The target was neutrophil gelatinase-associated lipocalin (isoform X1, from Laurasiatheria), with this sequence: MPLGLLWLGLSLLGALHTRAQDSTPSLIPAPPLFRVPLQPNFQPDQFQGKWYIVGLAGNAFKKEEQGQFKMYTTTYELKEDRSYNVTSTLLRDGRCVHWIRTFVPSSRPGQFTLGNIKGFPGVQSYTVQVATTNYNQFAMVYFKKVYKNQEYFKTTLYGRTKELTPQLKENFIHFAKSLGLTDEYILFPVPIDQCIDDQ

The starting design was an 83-residue minibinder: QSESLREMRRIHREFVRAGGSSAADLEAVLFARYFDPEELIQRAYAVIQALERQKRRNGGRLSAEDEQLLRRLKEILERLQQQ

This is the structural model for those sequences.
């Protein structure tokens, strides 16, 4: 048997092995935006300020990771052009880390896209929808991202405080399930004091 | 903890098998899988700590794959800190 055919056979086996071992589990489909609630009469000025991430759910998360997720904050600040500067603050290795991005308003109040999407190679789209909020206590926000033809989605329970009532947390679980998630995809970050209590 | 390490090893193997080599390219893959930088940062930090503990238990040694993963994750976190 010629060496070239053996070499080709080894390459094909490697490719087949890689695909078989690396086949991605089916993701729970992301619901389209029109099926996700949208906060009526969204008030951009009232949504500003610091939010604690009290709950987190999505088709790429696992409940088993809950102990590794420390609570972080996301702060919304309106710019003159009515987009948001969005700053997340989190604890890493004893230091405070900040991540800043822009949410640009889209077709309906409470809907946004990610500004400067070129800074995220492979991301084909990134959309945000404020599903429900009372502005002074809680918010539930839906995020959808398309990366290399795969749809990912998450939803967050925002709190103005680190603790929300058991009823609000149960409402979040129900909301996540209405998006097609099950308990295995829902987690609650561990409250901390460092980095997120300043301001 | 152990779940984040197992998942991160799996992602890194796929990345290397696909010809990936730089921390910047791994970062892009991790953002796709972990959604946003804040979720990436938390998982990367947990994985770094787990690998550092294993290295101490193993007399300062890790597999070649784990050393590459550790180095690349540290580079990613350093880059994100400079932003």
């Amino acid at each position: 048997m010629p060496l070239g055919l053996l070499w080709l056979g080894l390459s094909l086996l490697g490719a087949l092995h890689t695909r078989a071992q690396d086949s991605t589990p089916s993701l729970i489909p992301a619901p389209p935006l029109f099926r996700v609630p949208l906060q009526p009469n969204f008030q951009p000025d009232q949504f500003q300020g610091k939010w604690y991430i009290v709950g987190l759910a999505g088709n790429a998360f696992k409940k088993e990771e809950q102990g590794q997720f420390k609570m972080y904050t996301t702060t919304y600040e309106l710019k003159e052009d009515r987009s948001y500067n969005v700053t997340s603050t989190l604890l890493r290795d004893g230091r405070c880390v900040h991540w800043i991005r822009t949410f640009v308003p889209s077709s309906r109040p409470g809907q946004f896209t990610l500004g400067n999407i070129k800074g995220f190679p492979g991301v084909q789209s990134y959309t945000v929808q404020v599903a429900t909020t009372n502005y002074n206590q809680f918010a539930m926000v839906y995020f959808k991202k398309v990366y290399k033809n795969q749809e990912y989605f998450k939803t967050t329970l925002y709190g103005r405080t680190k603790e929300l009532t058991p009823q609000l947390k149960e409402n979040f679980i129900h909301f996540a399930k209405s998006l097609g998630l099950t308990d295995e995809y829902i987690l609650f970050p561990v409250p901390i004091d460092q980095c997120i209590d300043d301001q | 903890q152990s779940e984040s390490l197992r998942e991160m090893r799996r992602i890194h193997r796929e990345f290397v098998r696909a010809g990936g080599s730089s921390a910047a390219d791994l970062e892009a893959v991790l953002f796709a899988r972990y959604f946003d930088p804040e979720e990436l940062i938390q998982r990367a930090y947990a994985v770094i700590q787990a690998l550092e503990r294993q290295k101490r238990r193993n007399g300062g040694r890790l597999s070649a794959e784990d050393e590459q993963l550790l180095r690349r994750l540290k580079e990613i976190l350093e880059r994100l800190q400079q932003q």

The site combined target strands, rich in aromatic and basic side chains, with a loop running from Ala60 through Lys70. Binder Phe35, in the turn between helices 2 and 3, lay among the strands, while the acidic Asp36, Glu38 and Glu39 paired with target Lys154 or Arg101. The rest of helix 3 ran past target Phe69, Arg92 and Asp93, and helix 1 touched target Glu64 and Gln68. All structures and outcomes here were predicted by computation, and none was tested in an experiment.

The first change, Arg33 to Tyr, left the binder's predicted hold on the target looser than in the starting design. The arginine, on helix 2, had only grazed target Ala60, and the mutant could not be placed reliably, so the contacts did not explain the loss. Arg33 stayed.

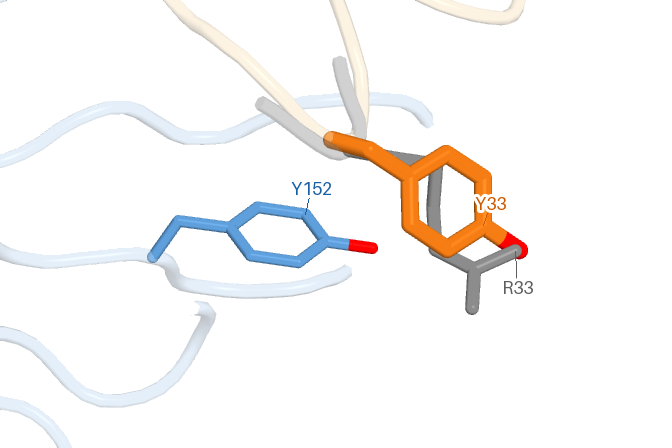
Arg33 to Tyr is laid onto the earlier pose near target Tyr152, with the old side chain gray, the new one orange and the target's residues blue. Only one of the repeated predictions is pictured each time, with dashes for its possible hydrogen bonds; the discussion ignores those that don't recur across predictions.

With Ser4 changed to Ile, modelled binding was about as strong as in the starting design. This helix 1 serine had hydrogen-bonded to target Gln68. Isoleucine has no hydroxyl, but it packed against the same glutamine and bonded to it through the backbone, which may have compensated. The change was not kept.

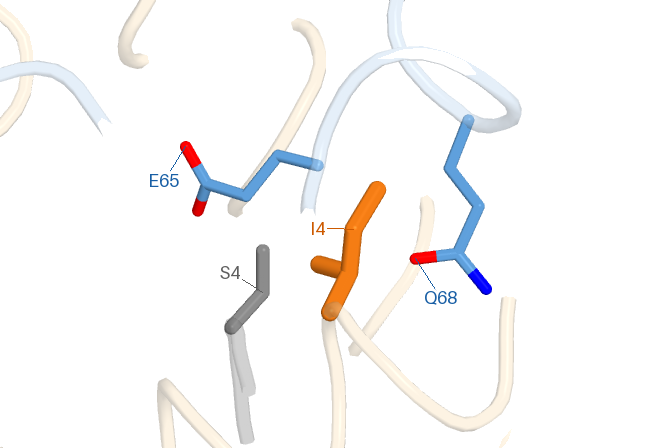
Ser4 to Ile is shown with target Glu65 and Gln68.

Changing Glu39 to Ile reduced predicted engagement of the target. From helix 3, the glutamate had rested against target Phe61 and Phe69, hydrogen-bonded to Tyr72 and formed a salt bridge with Lys154. The mutant had no dependable pose and was dropped. Isoleucine could offer a greasy surface to the rings, but probably could not make up for the two polar links.

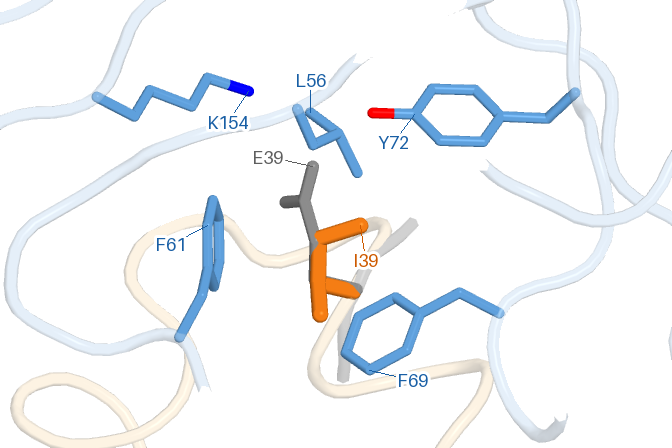
Glu39 to Ile is shown with target Leu56, Phe61, Phe69, Tyr72 and Lys154.

For Ala28 to Ile together with Phe35 to Ala, the computed result was a loss of binding. Ala28 had only brushed target Pro121 and Tyr147, whereas the Phe35 ring had nestled among target Tyr126, Phe143, Tyr152, Phe153 and nearby lysines. A methyl group cannot fill that space, making the missing ring the likelier cause, although the changes were not separated and the mutant's placement was uncertain. Neither was kept.

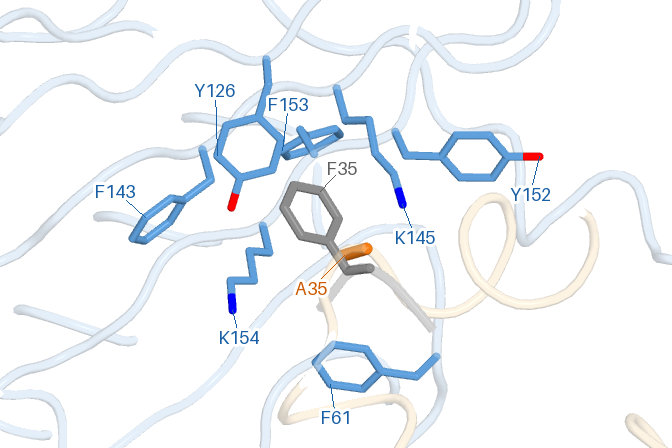
Phe35 to Ala is shown with target residues including Tyr126, Phe143, Tyr152 and Phe153.

The Tyr45 to Phe mutant was expected to bind much as the starting design did. Removing the hydroxyl from this helix 3 residue cost a hydrogen bond to target Asp93, and contact with Arg92 also went, but the ring still lay against Asp93. The hydrogen bond therefore seemed to add little. Tyrosine was retained.

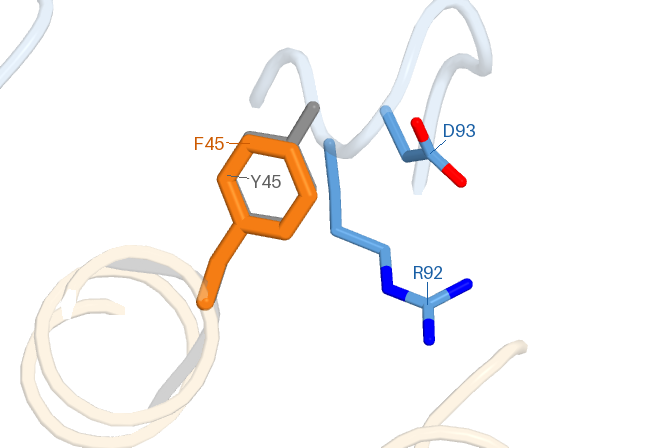
Tyr45 to Phe is shown with target Arg92 and Asp93.

With Asp36 changed to Glu, the design was predicted to bind worse. The aspartate had leaned on target Trp99, hydrogen-bonded to Tyr126 and paired with Lys154. Glutamate keeps the charge and adds just one methylene, yet no trustworthy pose emerged, suggesting that side-chain length mattered in this turn. Asp36 stayed.

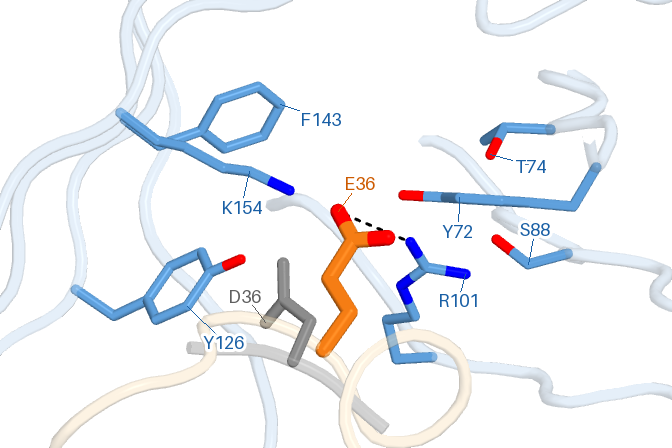
Asp36 to Glu is shown with target residues including Tyr72, Arg101, Tyr126 and Lys154.

Phe35 to Gln, combined with Tyr45 to Arg, left the predicted hold far looser, and both were discarded. The mutant could not be positioned with any certainty. A polar glutamine would be a poor match for the aromatic pocket around position 35, and an arginine at 45 would bring positive charge close to target Arg92. Either or both could have contributed.

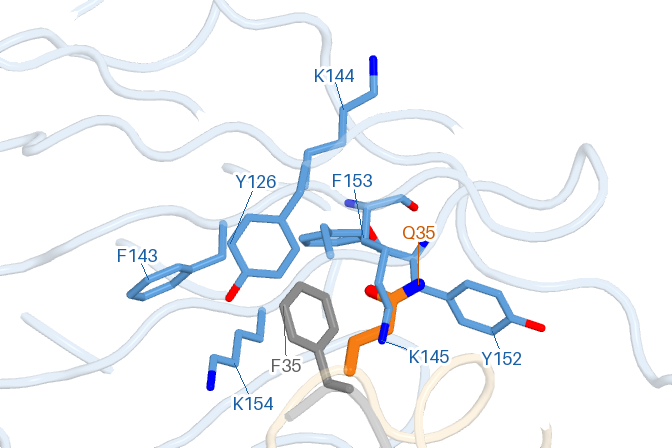
Phe35 to Gln is laid onto the earlier pose among target residues including Tyr126, Phe143 and Tyr152.

In the Arg17 to Lys mutant, computed binding was about as strong as in the starting design. Neither residue made lasting contact with the target from this part of helix 1. Elsewhere, binder Tyr45 lost its hydrogen bond to target Asp93, again with no evident cost. The starting design remained the best so far.

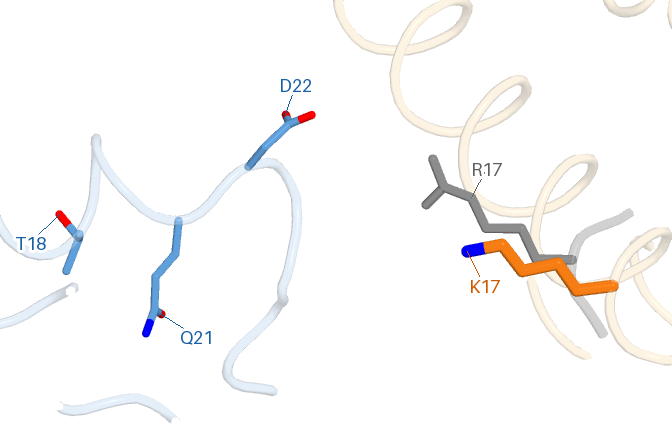
Arg17 to Lys is shown with target Thr18, Gln21 and Asp22.

Changing Arg43 to Gly improved predicted engagement, and this mutant became the best design so far. The helix 3 arginine had lain against target Phe61 and Phe69 and formed a salt bridge with Glu65. Glycine made no persistent contact and usually destabilizes helices, so its own interactions did not explain the gain. In the new design, however, binder Arg33 paired with Glu65. Removing the long side chain may have let the target loop settle against other parts of the binder.

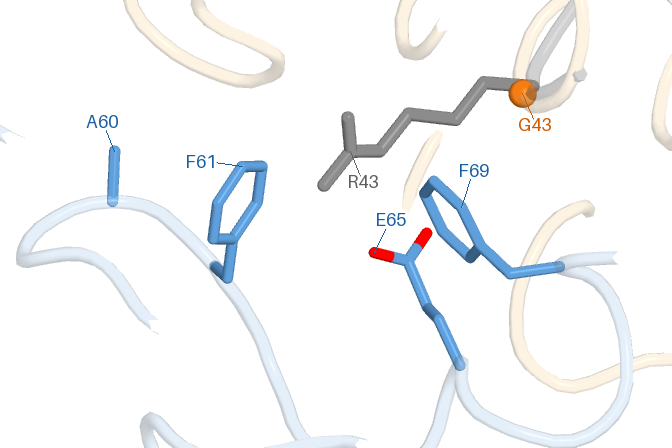
Arg43 to Gly is shown with target Ala60, Phe61, Glu65 and Phe69.

For Phe31 to Ala together with Arg33 to Phe, the modelled result was a loss relative to the Gly43 design. Position 31 kept its backbone hydrogen bond to target Lys145. Arg33 had bonded to the backbone of target Ala60, touched Lys62 and paired with Glu65, whereas phenylalanine merely skimmed Ala60. The binder also moved, and its Tyr34 lost a hydrogen bond to Glu65. Losing these polar links was a plausible cause, though the missing Phe31 ring could also have mattered. Neither change was kept.

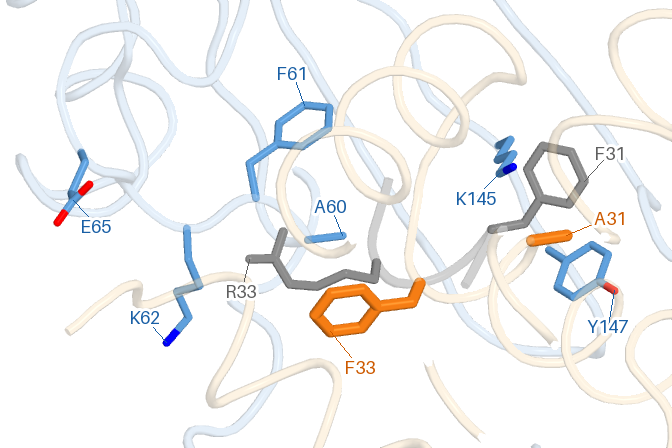
Arg33 to Phe and Phe31 to Ala are shown with target residues including Ala60, Lys62, Glu65 and Lys145.

The mutant carrying Phe31 to Glu and Ile41 to Trp was expected to bind more avidly than the best design so far, and both changes were carried forward. Glu31 preserved the backbone bond to target Lys145. On helix 3, isoleucine had touched target Leu90 and Arg92, while the broader tryptophan lay against Arg92 and Asp93. An aromatic face suits arginine's flat, charged end, but neither change could be credited alone.

The whole binder also repositioned. Its Ala32 replaced Phe35 as a backbone partner of target Lys145, its Ser4 bonded to target Glu64, and its Arg33 packed against target Ala60. Hydrogen bonds from binder Tyr34 to target Glu65 and from binder Asp36 to target Tyr126 were lost.

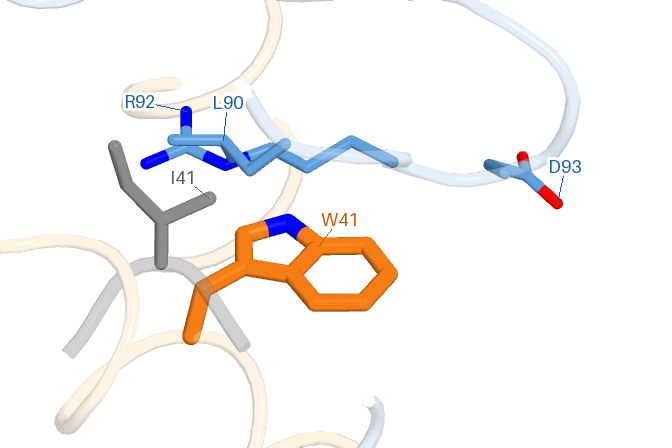
Ile41 to Trp is shown with target Leu90, Arg92 and Asp93.

With Leu80 changed to Met, the design was predicted to bind better, and it became the best so far. The leucine, near the end of helix 4, had made a backbone hydrogen bond to target Arg92, whereas methionine scarcely reached that residue. The contacts offered no explanation for the improvement.

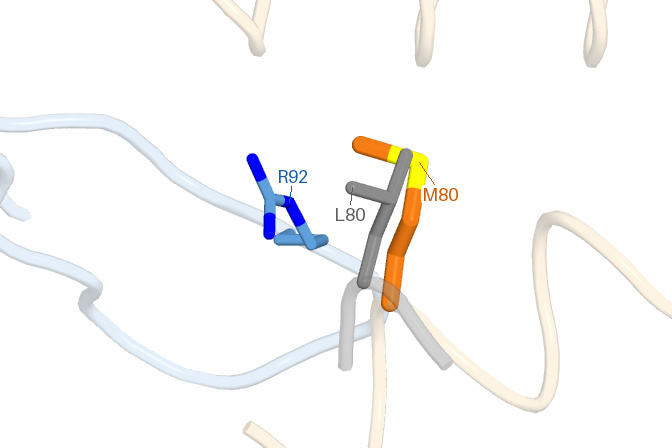
Leu80 to Met is shown with target Arg92.

Glu27 to Leu, together with Trp41 to Phe, left the predicted hold about as it was. Position 27, on helix 2, had no sustained target contact with either side chain. Phenylalanine at 41 rested on target Arg92 as tryptophan had, suggesting that a smaller ring could do the same job. The pair was not adopted.

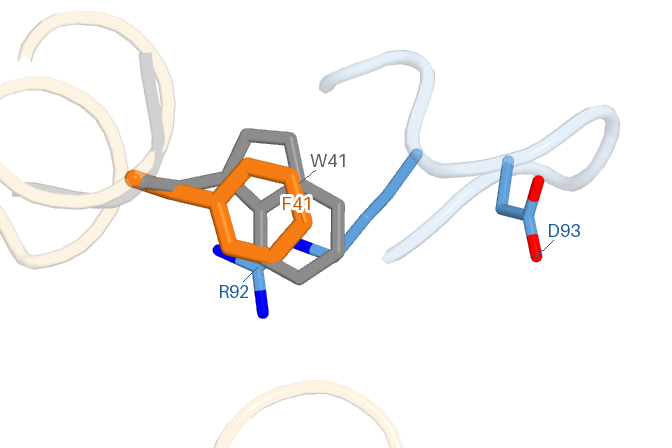
Trp41 to Phe is shown with target Arg92 and Asp93.

In the Gly43 to Arg mutant, modelled binding was far weaker than in the best design so far. The restored arginine regained its contacts with target Phe61, Phe69 and Glu65 and added a hydrogen bond to the Ala60 backbone. The binder shifted, however, and although some other contacts formed, its Ser2 and Glu7 let go of target Glu64 and Lys62. The backbone bond to target Lys145 also passed from binder Ala32 back to Phe35. Arginine seemed to make attractive local contacts at the expense of the overall fit, and glycine stayed.

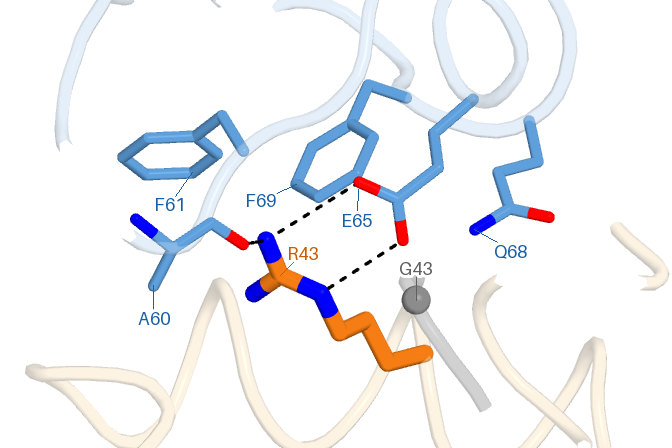
Gly43 to Arg is shown with target Ala60, Phe61, Glu65, Gln68 and Phe69.

On its own, Trp41 to Phe gave predicted engagement comparable to that of the best design so far. The ring again lay against target Arg92, now joined by binder Gln81, while binder Arg10 lost touch with target Pro25. This single change supported the idea that tryptophan's extra size was unnecessary, but it brought no gain, so Trp41 remained.

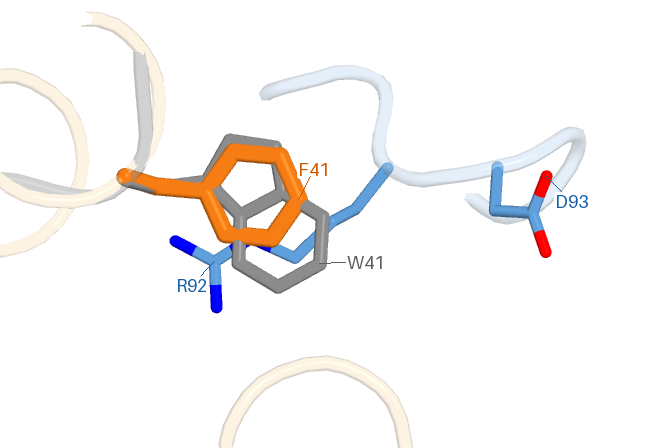
Trp41 to Phe is shown beside target Arg92 and Asp93.

The best design overall carried Phe31 to Glu, Ile41 to Trp, Arg43 to Gly and Leu80 to Met, and was predicted to bind far better than the start. Its sequence was: QSESLREMRRIHREFVRAGGSSAADLEAVLEARYFDPEELWQGAYAVIQALERQKRRNGGRLSAEDEQLLRRLKEILERMQQQ

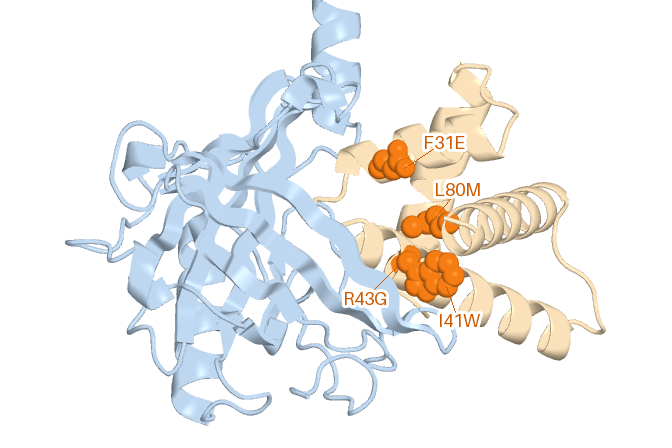
The whole final complex is shown with the target pale blue, the binder pale orange and the side chains that differ from the start as orange spheres.

The predictions favored an interface centered on the binder's turn and the start of helix 3. In the confidently modelled final complex, Phe35 filled the pocket lined by target Tyr126, Phe143, Tyr152 and Phe153. Beside it, a short acid at 36 paired with target Arg101 and Lys154, and Glu39 also paired with Lys154. Binder Glu38 paired with target Arg92 and Gln42 bonded to the target Lys70 backbone, though neither position was varied.

Around that core, the predictions favored arginine at binder position 33, glycine over arginine at 43 and, for unclear reasons, methionine at 80. Either tryptophan or phenylalanine served at 41 against target Arg92, with the gain seen only alongside Glu31. The changes to avoid were a longer acid at 36, isoleucine at 39, arginine at 43, an aromatic ring at 33 and, judging from double mutants, a small or polar residue at 35.